The target is a bacterial Rieske domain-containing protein: MAGFVPVLTTPELGPGEMREVHAHGRDLLLVNVGQTYYALDARCPDDGTNLAREGRLTGTVLLCPRDDSAFEVRTGERLAPAGRPPLGRYAIRVEENTIAVGPRLS

The starting antibody Fv, numbered sequentially along each chain: VH: QVQLQQSGADLVRPGASVKLSCTASGFTSKYISMHWVKQRPEQGLEWIGRIEFKEGETKYAPKFQDKATLTADTSSNTAYLQLSSLTSEDTAVYYCGRMQLKSSWGQGTTLTVSS VL: DIVMTQSQKLMSTSVGDRVSITCKASQIIDKRLAWYQQKPGQSPKPLIYLAYIRHTGVPDRFTGSGSGTDFTLTINNVQSDDLADYFCLQSHGAYYTFGAGTKLELK

The two are predicted to dock like this:
Amino acid sequence: MAGFVPVLTTPELGPGEMREVHAHGRDLLLVNVGQTYYALDARCPDDGTNLAREGRLTGTVLLCPRDDSAFEVRTGERLAPAGRPPLGRYAIRVEENTIAVGPRLS
Amino acid sequence: QVQLQQSGADLVRPGASVKLSCTASGFTSKYISMHWVKQRPEQGLEWIGRIEFKEGETKYAPKFQDKATLTADTSSNTAYLQLSSLTSEDTAVYYCGRMQLKSSWGQGTTLTVSS
Amino acid sequence: DIVMTQSQKLMSTSVGDRVSITCKASQIIDKRLAWYQQKPGQSPKPLIYLAYIRHTGVPDRFTGSGSGTDFTLTINNVQSDDLADYFCLQSHGAYYTFGAGTKLELK
């Protein structure tokens, strides 16, 4: 299917790790939580903070230390503060240890 | 860290209004909200509402919607809680605070409503 | 309105014990739950946010757990400095609500 871009292999992203990748003309954040991979926008929608460099991952919660915001990585949902945009979330496919990022889901 | 300095204790008569203040110092994001909480002995903590500094947007708990008015002055980083039509039920300690990430609370302001 | 219930108002403990303080929401609030500590004459002090993330400077003997409706604050190796009131706060609804609090005291 068109729209899936290989970005990493599974050994390159261990459990609890995050990595910035480039796909679809965008900087995206790839996250491994419990051997399930998620792809999100890499930049905080409020102030453009690079979450791959400055974010803190605790469980499924991605924290932005600069602007007091938090996101659910499995859905991109904003957990705090209320009333501001979520992170975009992208399709993931894993085939033969290759992680590929597909179209935006939300 | 953000520090919150609240106005001093106040003694007021029933039926009056009062305006309590909370000044933030230190670095803060312009997208923060200031929350207000009421505490009476043996009544626990009651959330009054919040105000966002930049846009002035407010939310109130239903119990306080006709009692409290929240305002803010972004130039001085000061939030205000105005309480109207005071009764003995309004005697309490009032806190301002940031809640959620980077949470912090002011020292509290004791309000006494007495004849 | 989301009602937060702390079923135990008073808990007696000894230094060195493990204590669990519970908080139940009247509806699903996911992870949007915080814990606060308050000692007499002082402002509340933040402990945990988003159900399980420790606030800066909070010792690791304080842990938060739960999601959905049932939440627990666990204090391992209780110290005399931990004797205080403990409150949960939900931030899921349009209006925030606190639990009524649990007082932790010495036996």
């Amino acid at each position: 299917m068109a729209g899936f871009v290989p970005v990493l292999t599974t050994p390159e992203l261990g459990p609890g790790e995050m990595r910035e990748v480039h796909a679809h003309g965008r900087d995206l954040l790839l996250v491994n939580v419990g051997q399930t991979y998620y792809a999100l926008d890499a930049r905080c929608p409020d102030d453009g903070t690079n979450l791959a460099r400055e974010g803190r991952l605790t469980g499924t919660v991605l924290l932005c230390p600069r602007d007091d915001s938090a996101f659910e990585v499995r859905t991109g949902e904003r957990l705090a503060p209320a009333g501001r945009p979520p992170l975009g979330r992208y399709a993931i496919r894993v085939e033969e240890n290759t992680i590929a990022v597909g179209p935006r889901l939300s | 860290q953000v520090q919150l300095q609240q106005s001093g204790a106040d003694l007021v008569r029933p039926g009056a209004s009062v305006k309590l203040s909370c000044t933030a110092s230190g670095f803060t994001s312009k997208y923060i909200s200031m929350h207000w909480v009421k505490q009476r002995p043996e009544q626990g903590l009651e959330w009054i509402g919040r105000i966002e500094f930049k846009e002035g947007e407010t939310k109130y708990a239903p119990k306080f919607q006709d009692k409290a008015t929240l305002t803010a002055d972004t130039s001085s980083n000061t939030a205000y809680l105005q309480l109207s039509s005071l009764t003995s039920e309004d005697t309490a300690v009032y806190y301002c605070g940031r809640m959620q990430l980077k949470s912090s609370w002011g020292q509290g302001t004791t309000l006494t409503v007495s004849s | 309105d989301i009602v937060m219930t702390q079923s135990q108002k008073l808990m007696s403990t000894s230094v060195g014990d493990r204590v669990s303080i519970t908080c139940k929401a009247s509806q699903i609030i996911d992870k949007r739950l915080a814990w606060y500590q308050q000692k007499p004459g002082q402002s509340p002090k933040p402990l945990i946010y988003l159900a399980y993330i420790r606030h800066t400077g909070v010792p690791d003997r304080f842990t938060g757990s739960g999601s959905g409706t049932d939440f627990t604050l666990t204090i391992n190796n209780v110290q005399s400095d931990d004797l205080a009131d403990y409150f949960c706060l939900q931030s899921h609804g349009a209006y925030y609500t606190f639990g009524a609090g649990t007082k932790l005291e010495l036996k």

All structures and effects on binding here are computed, and none has been tested by experiment.

Problem: Is binding predicted to be tighter or looser after heavy L101->V and light R32->Y?

Solution: Much looser. In the starting design, heavy L101 rests against target D68, S69 and A70. Light R32 forms a salt bridge with target E77, hydrogen-bonds to the R78 backbone and touches L79. Tyrosine cannot supply that charge, but the mutant has no reliable pose to show the cause. The starting design remains the current lead.

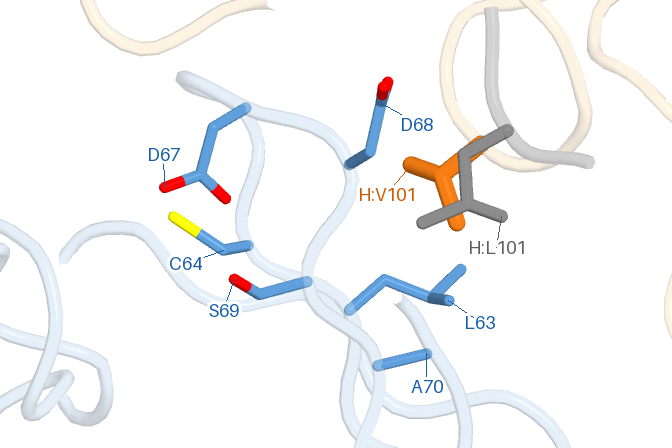
Heavy L101->V near target D68, S69 and A70, with the old side chain gray, the new one orange and target residues blue. The close-ups each come from a single predicted structure, whose polar contacts are dashed; the description keeps to bonds found in a majority of the models.

Problem: Relative to the current lead, is the heavy R98->K mutant modeled as a tighter or a looser binder?

Solution: Tighter, and it becomes the lead. Lysine keeps the salt bridge to target D68. Heavy T28 gains a hydrogen bond to the target R66 backbone, while heavy E52 loses its salt bridge to target R84. The smaller cation may let the loops settle more favorably.

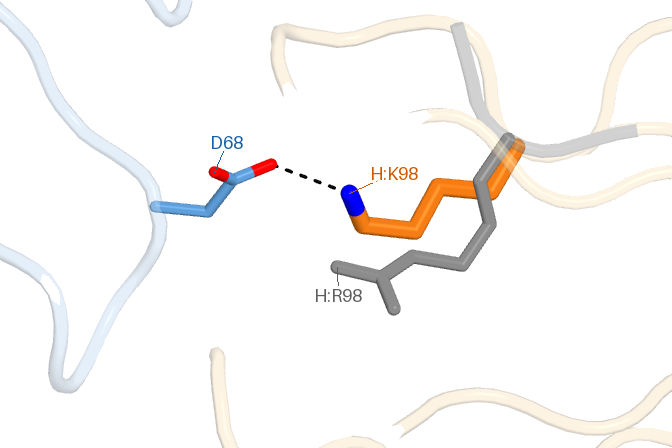
Heavy R98->K beside target D68.

Problem: True or false: heavy Q100->G with light Y95->P is expected to favor binding.

Solution: False; the pair is expected to disfavor it. Heavy Q100 hydrogen-bonds to the target D68 backbone and leans on P81, whereas glycine makes no lasting contact. The heavy T28 bond also disappears. Light position 95 has no steady contact either way, although proline could alter its loop.

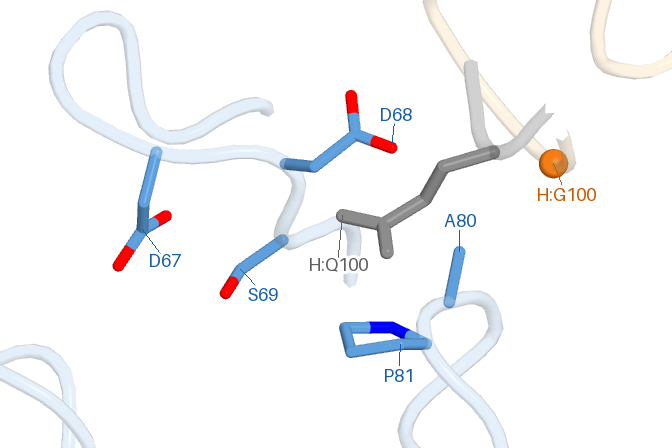
Heavy Q100->G near target D68 and P81.

Problem: Could you say whether heavy L101->V with light Y52->F is likely to hurt the interaction?

Solution: No, it is predicted to help, and both substitutions are kept. Heavy V101 retains the backbone hydrogen bond to target D68 and trades A70 and A80 for L63. Light F52 gives up a hydrogen bond to the target T58 backbone but lies against T58 and V61. Both plausibly suit this nonpolar patch, though neither is tested alone. Valine's acceptance here casts suspicion on light R32->Y in the first mutant.

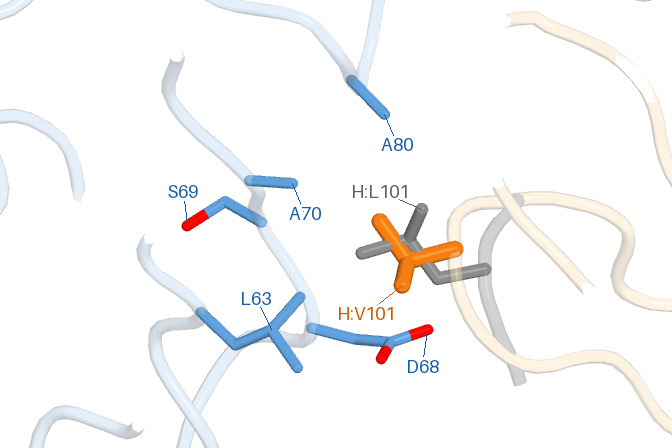
Heavy L101->V among target L63, D68, S69, A70 and A80.

Problem: Is the heavy Y31->R mutant predicted to improve on the current lead?

Solution: No, it is roughly equal, so tyrosine stays. Either side chain lies against target R84. Arginine brings like charges together, but the preserved packing may matter more.

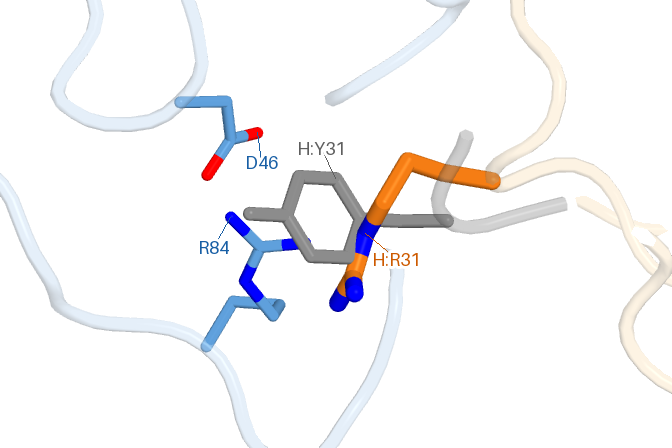
Heavy Y31->R near target D46 and R84.

Problem: Tighter or looser predicted binding after heavy K98->N and heavy K102->Y?

Solution: Looser. At heavy 98, the salt bridge to target D68 becomes a neutral hydrogen bond. Heavy Y102 keeps its backbone bond to D68 and adds contacts with target C64 and D67, but heavy Q100 loses its bonds to the target backbone. Removing positive charge beside these aspartates probably costs more than the new contacts return.

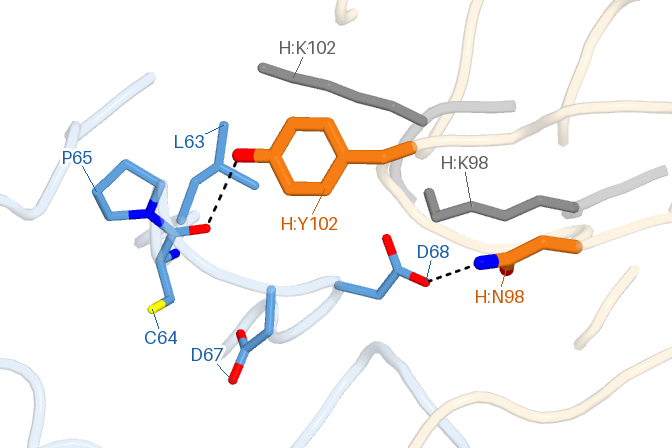
Heavy K102->Y and K98->N near target C64, D67 and D68.

Problem: Against the current lead, should the mutant with heavy K102->N and light F52->V bind more tightly or more loosely?

Solution: More loosely, by prediction. Heavy N102 bonds to the backbone of target C64 and D67 in place of D68. Light V52, perhaps too short, loses target T58 and V61. The antibody shifts, restoring the heavy E52 salt bridge to target R84 but breaking the heavy T28 bond to target R66.

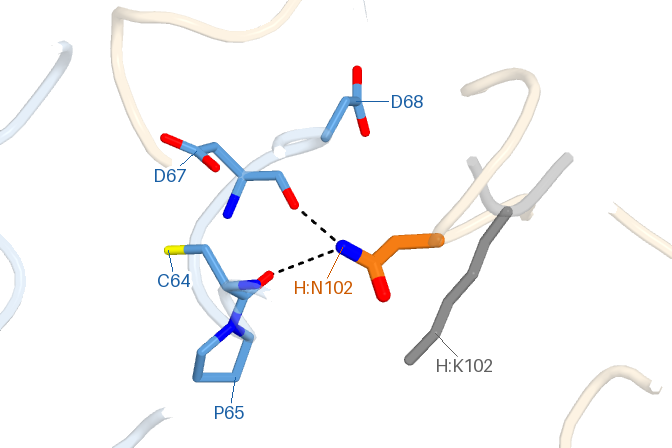
Heavy K102->N near target C64, D67 and D68.

Problem: True or false: heavy K98->H with light L50->W would favor binding in the model.

Solution: False; predicted binding is far weaker. In the lead, heavy K98 pairs with target D68 and light L50 meets target L79. Histidine is mostly neutral and tryptophan may be too bulky, but these are inferences, since the mutant cannot be placed with confidence.

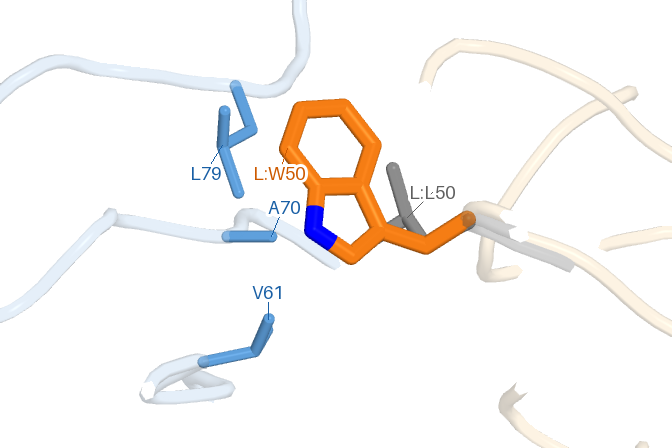
Light L50->W laid onto the earlier design's pose, near target V61, A70 and L79.

Problem: Are heavy K102->H and light K31->Y together likely to harm the interaction?

Solution: Yes, the predicted harm is large. Heavy H102 exchanges target D68 for a bond to the C64 backbone. Light K31 hydrogen-bonds to target T60 and pairs with E72, close to the like-charged R74, while tyrosine finds no steady partner. The pose moves and heavy T28, S29 and Y31 lose their earlier contacts, which new ones at target D47 and A82 apparently cannot replace.

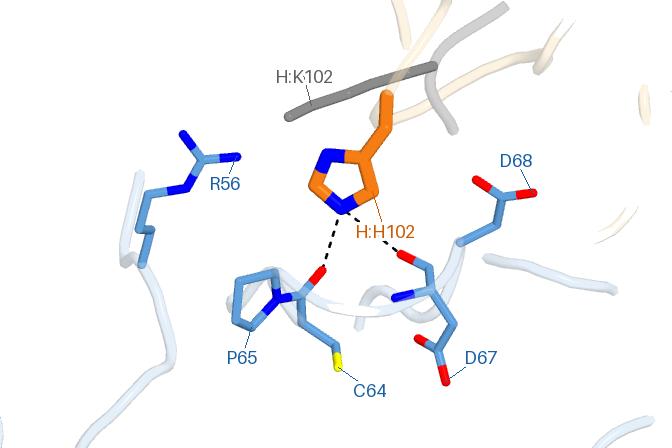
Heavy K102->H near target R56, C64 and D68.

Problem: Would heavy T28->Y with light K31->D be a predicted improvement on the current lead?

Solution: No, a long step backward. Heavy T28 bonds to the target R66 backbone, where a large ring may not fit. Aspartate at light 31 would face target E72 with the same charge, replacing attraction with repulsion. No dependable pose emerges to separate these explanations.

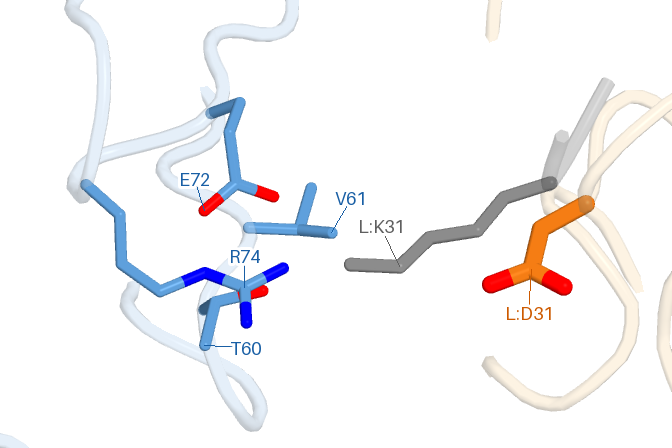
Light K31->D near target T60, E72 and R74.

Problem: Does modeled binding tighten or loosen after heavy V101->G and light I53->V?

Solution: It loosens greatly. Heavy V101 sits against target L63, D68 and S69, whereas glycine only grazes D68 and A80. Light I53 covers target T58 and V61, whereas valine scarcely reaches the surface. Heavy Q100 and K102 also lose hydrogen bonds to D68, suggesting that nonpolar bulk helps hold their loop in place.

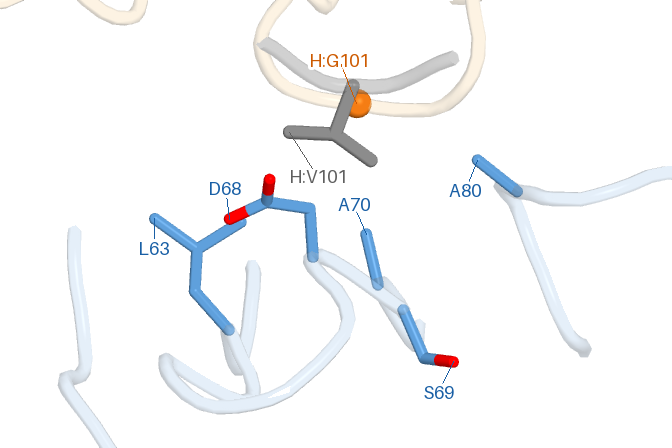
Heavy V101->G near target L63, D68, S69 and A80.

Problem: Compared with the current lead, is the mutant with heavy S29->G and heavy S33->Y a tighter or a looser predicted binder?

Solution: Tighter, and both substitutions carry forward. Heavy S33 has no steady contact, but tyrosine reaches target P81 and hydrogen-bonds to R84. Heavy G29 only brushes target R66 and D67, where serine rested on D67. Light K31 gains target V61, and heavy Q100 loses its bond to target D67. A ring against proline is a plausible gain, though glycine may contribute.

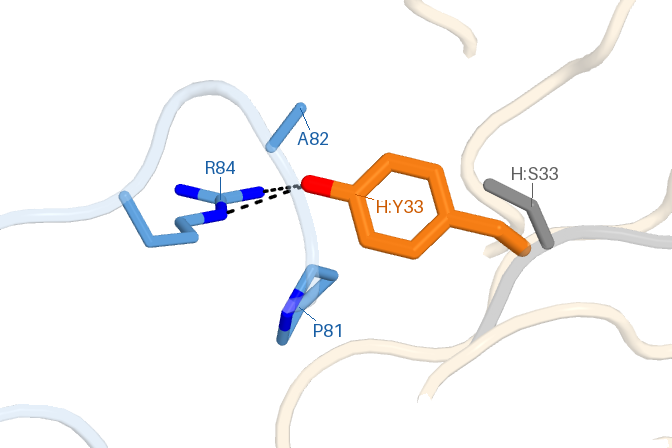
Heavy S33->Y near target P81, A82 and R84.

Problem: True or false: light L50->W with light F52->L is predicted to strengthen binding.

Solution: False; it is predicted to weaken it sharply. In the lead, light L50 contacts target L79, and light F52 covers target T58 and V61. As with the earlier tryptophan mutant, no trustworthy pose results. Crowding at light 50 would fit both, but losing the F52 ring may also matter.

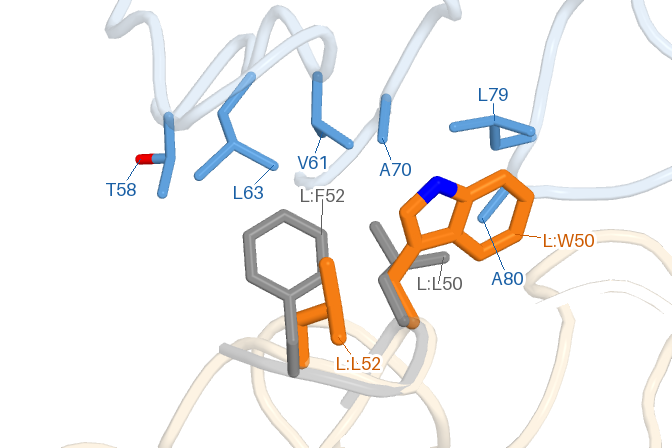
Light L50->W and F52->L laid onto the earlier design's pose, near target T58, V61 and L79.

Problem: Should we expect heavy Y31->S with light L50->H to hurt binding?

Solution: Yes, the computed loss is severe. Serine would likely forfeit the packing of heavy Y31 against target D46 and R84, and histidine would put a polar ring beside target L79. The mutant's placement is too uncertain to confirm either idea.

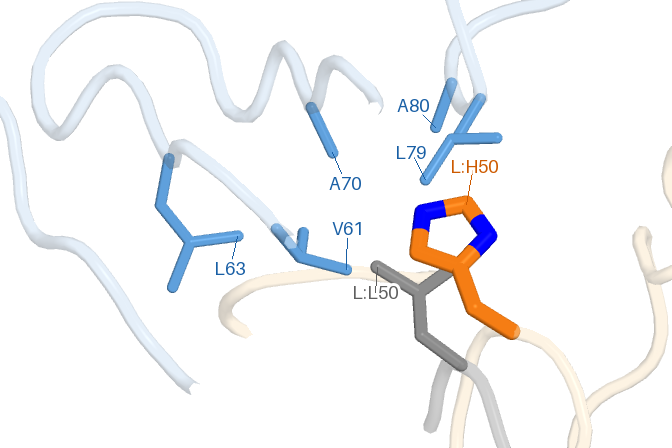
Light L50->H near target V61, L63 and L79.

Problem: Is heavy I32->L with light K31->I predicted to be an advance on the current lead?

Solution: Yes, an improvement, and both are kept. Light I31 leaves target T60, V61 and E72 to lie against L79, and the repulsion from R74 is gone. Heavy 32 has no steady contact before or after, yet nearby F27 gains target D67 and heavy G29 bonds backbone to backbone with target R66. Heavy Q100 swaps its hydrogen bond to target D68 for packing. The benefit could come from nonpolar contact, loop reshaping or both.

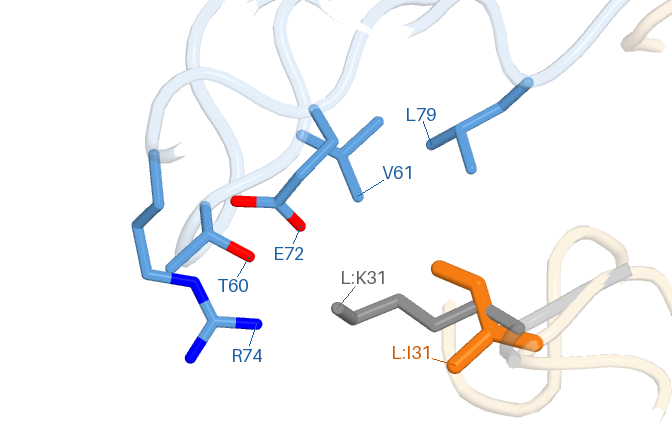
Light K31->I near target T60, E72, R74 and L79.

The best design overall, predicted to bind far better than the start, carries heavy S29->G, I32->L, S33->Y, R98->K and L101->V with light K31->I and Y52->F: VH: QVQLQQSGADLVRPGASVKLSCTASGFTGKYLYMHWVKQRPEQGLEWIGRIEFKEGETKYAPKFQDKATLTADTSSNTAYLQLSSLTSEDTAVYYCGKMQVKSSWGQGTTLTVSS VL: DIVMTQSQKLMSTSVGDRVSITCKASQIIDIRLAWYQQKPGQSPKPLIYLAFIRHTGVPDRFTGSGSGTDFTLTINNVQSDDLADYFCLQSHGAYYTFGAGTKLELK

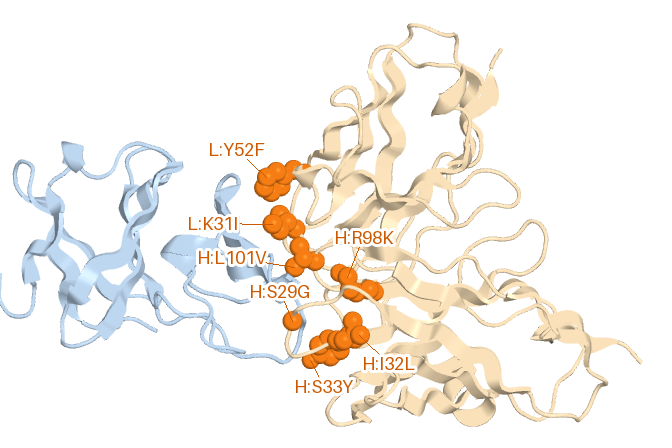
The final complex, with the target pale blue, the binder pale orange and side chains that differ from the start as orange spheres.

The predictions favor a binder centered on target D68, with lysine at heavy 98 for the salt bridge, glutamine at 100, and backbone hydrogen bonds from V101 and K102. Heavy T28 and G29 hold the target R66 backbone, while the rings of heavy Y31 and Y33 meet target R84 and P81. Arginine serves about equally at heavy 31.

Across target T58, V61, L63 and L79, they favor nonpolar or aromatic side chains: light I31, Y49, L50, F52 and I53, with light R32 bonding to the adjacent target backbone. A salt bridge to target E72 appears dispensable.

They disfavor removing the lysines at heavy 98 and 102, glycine at heavy 100 or 101, tryptophan or histidine at light 50, smaller residues at light 52 and 53, and aspartate or tyrosine at light 31. These cautions all come from paired substitutions, so the blame at any one position remains an inference.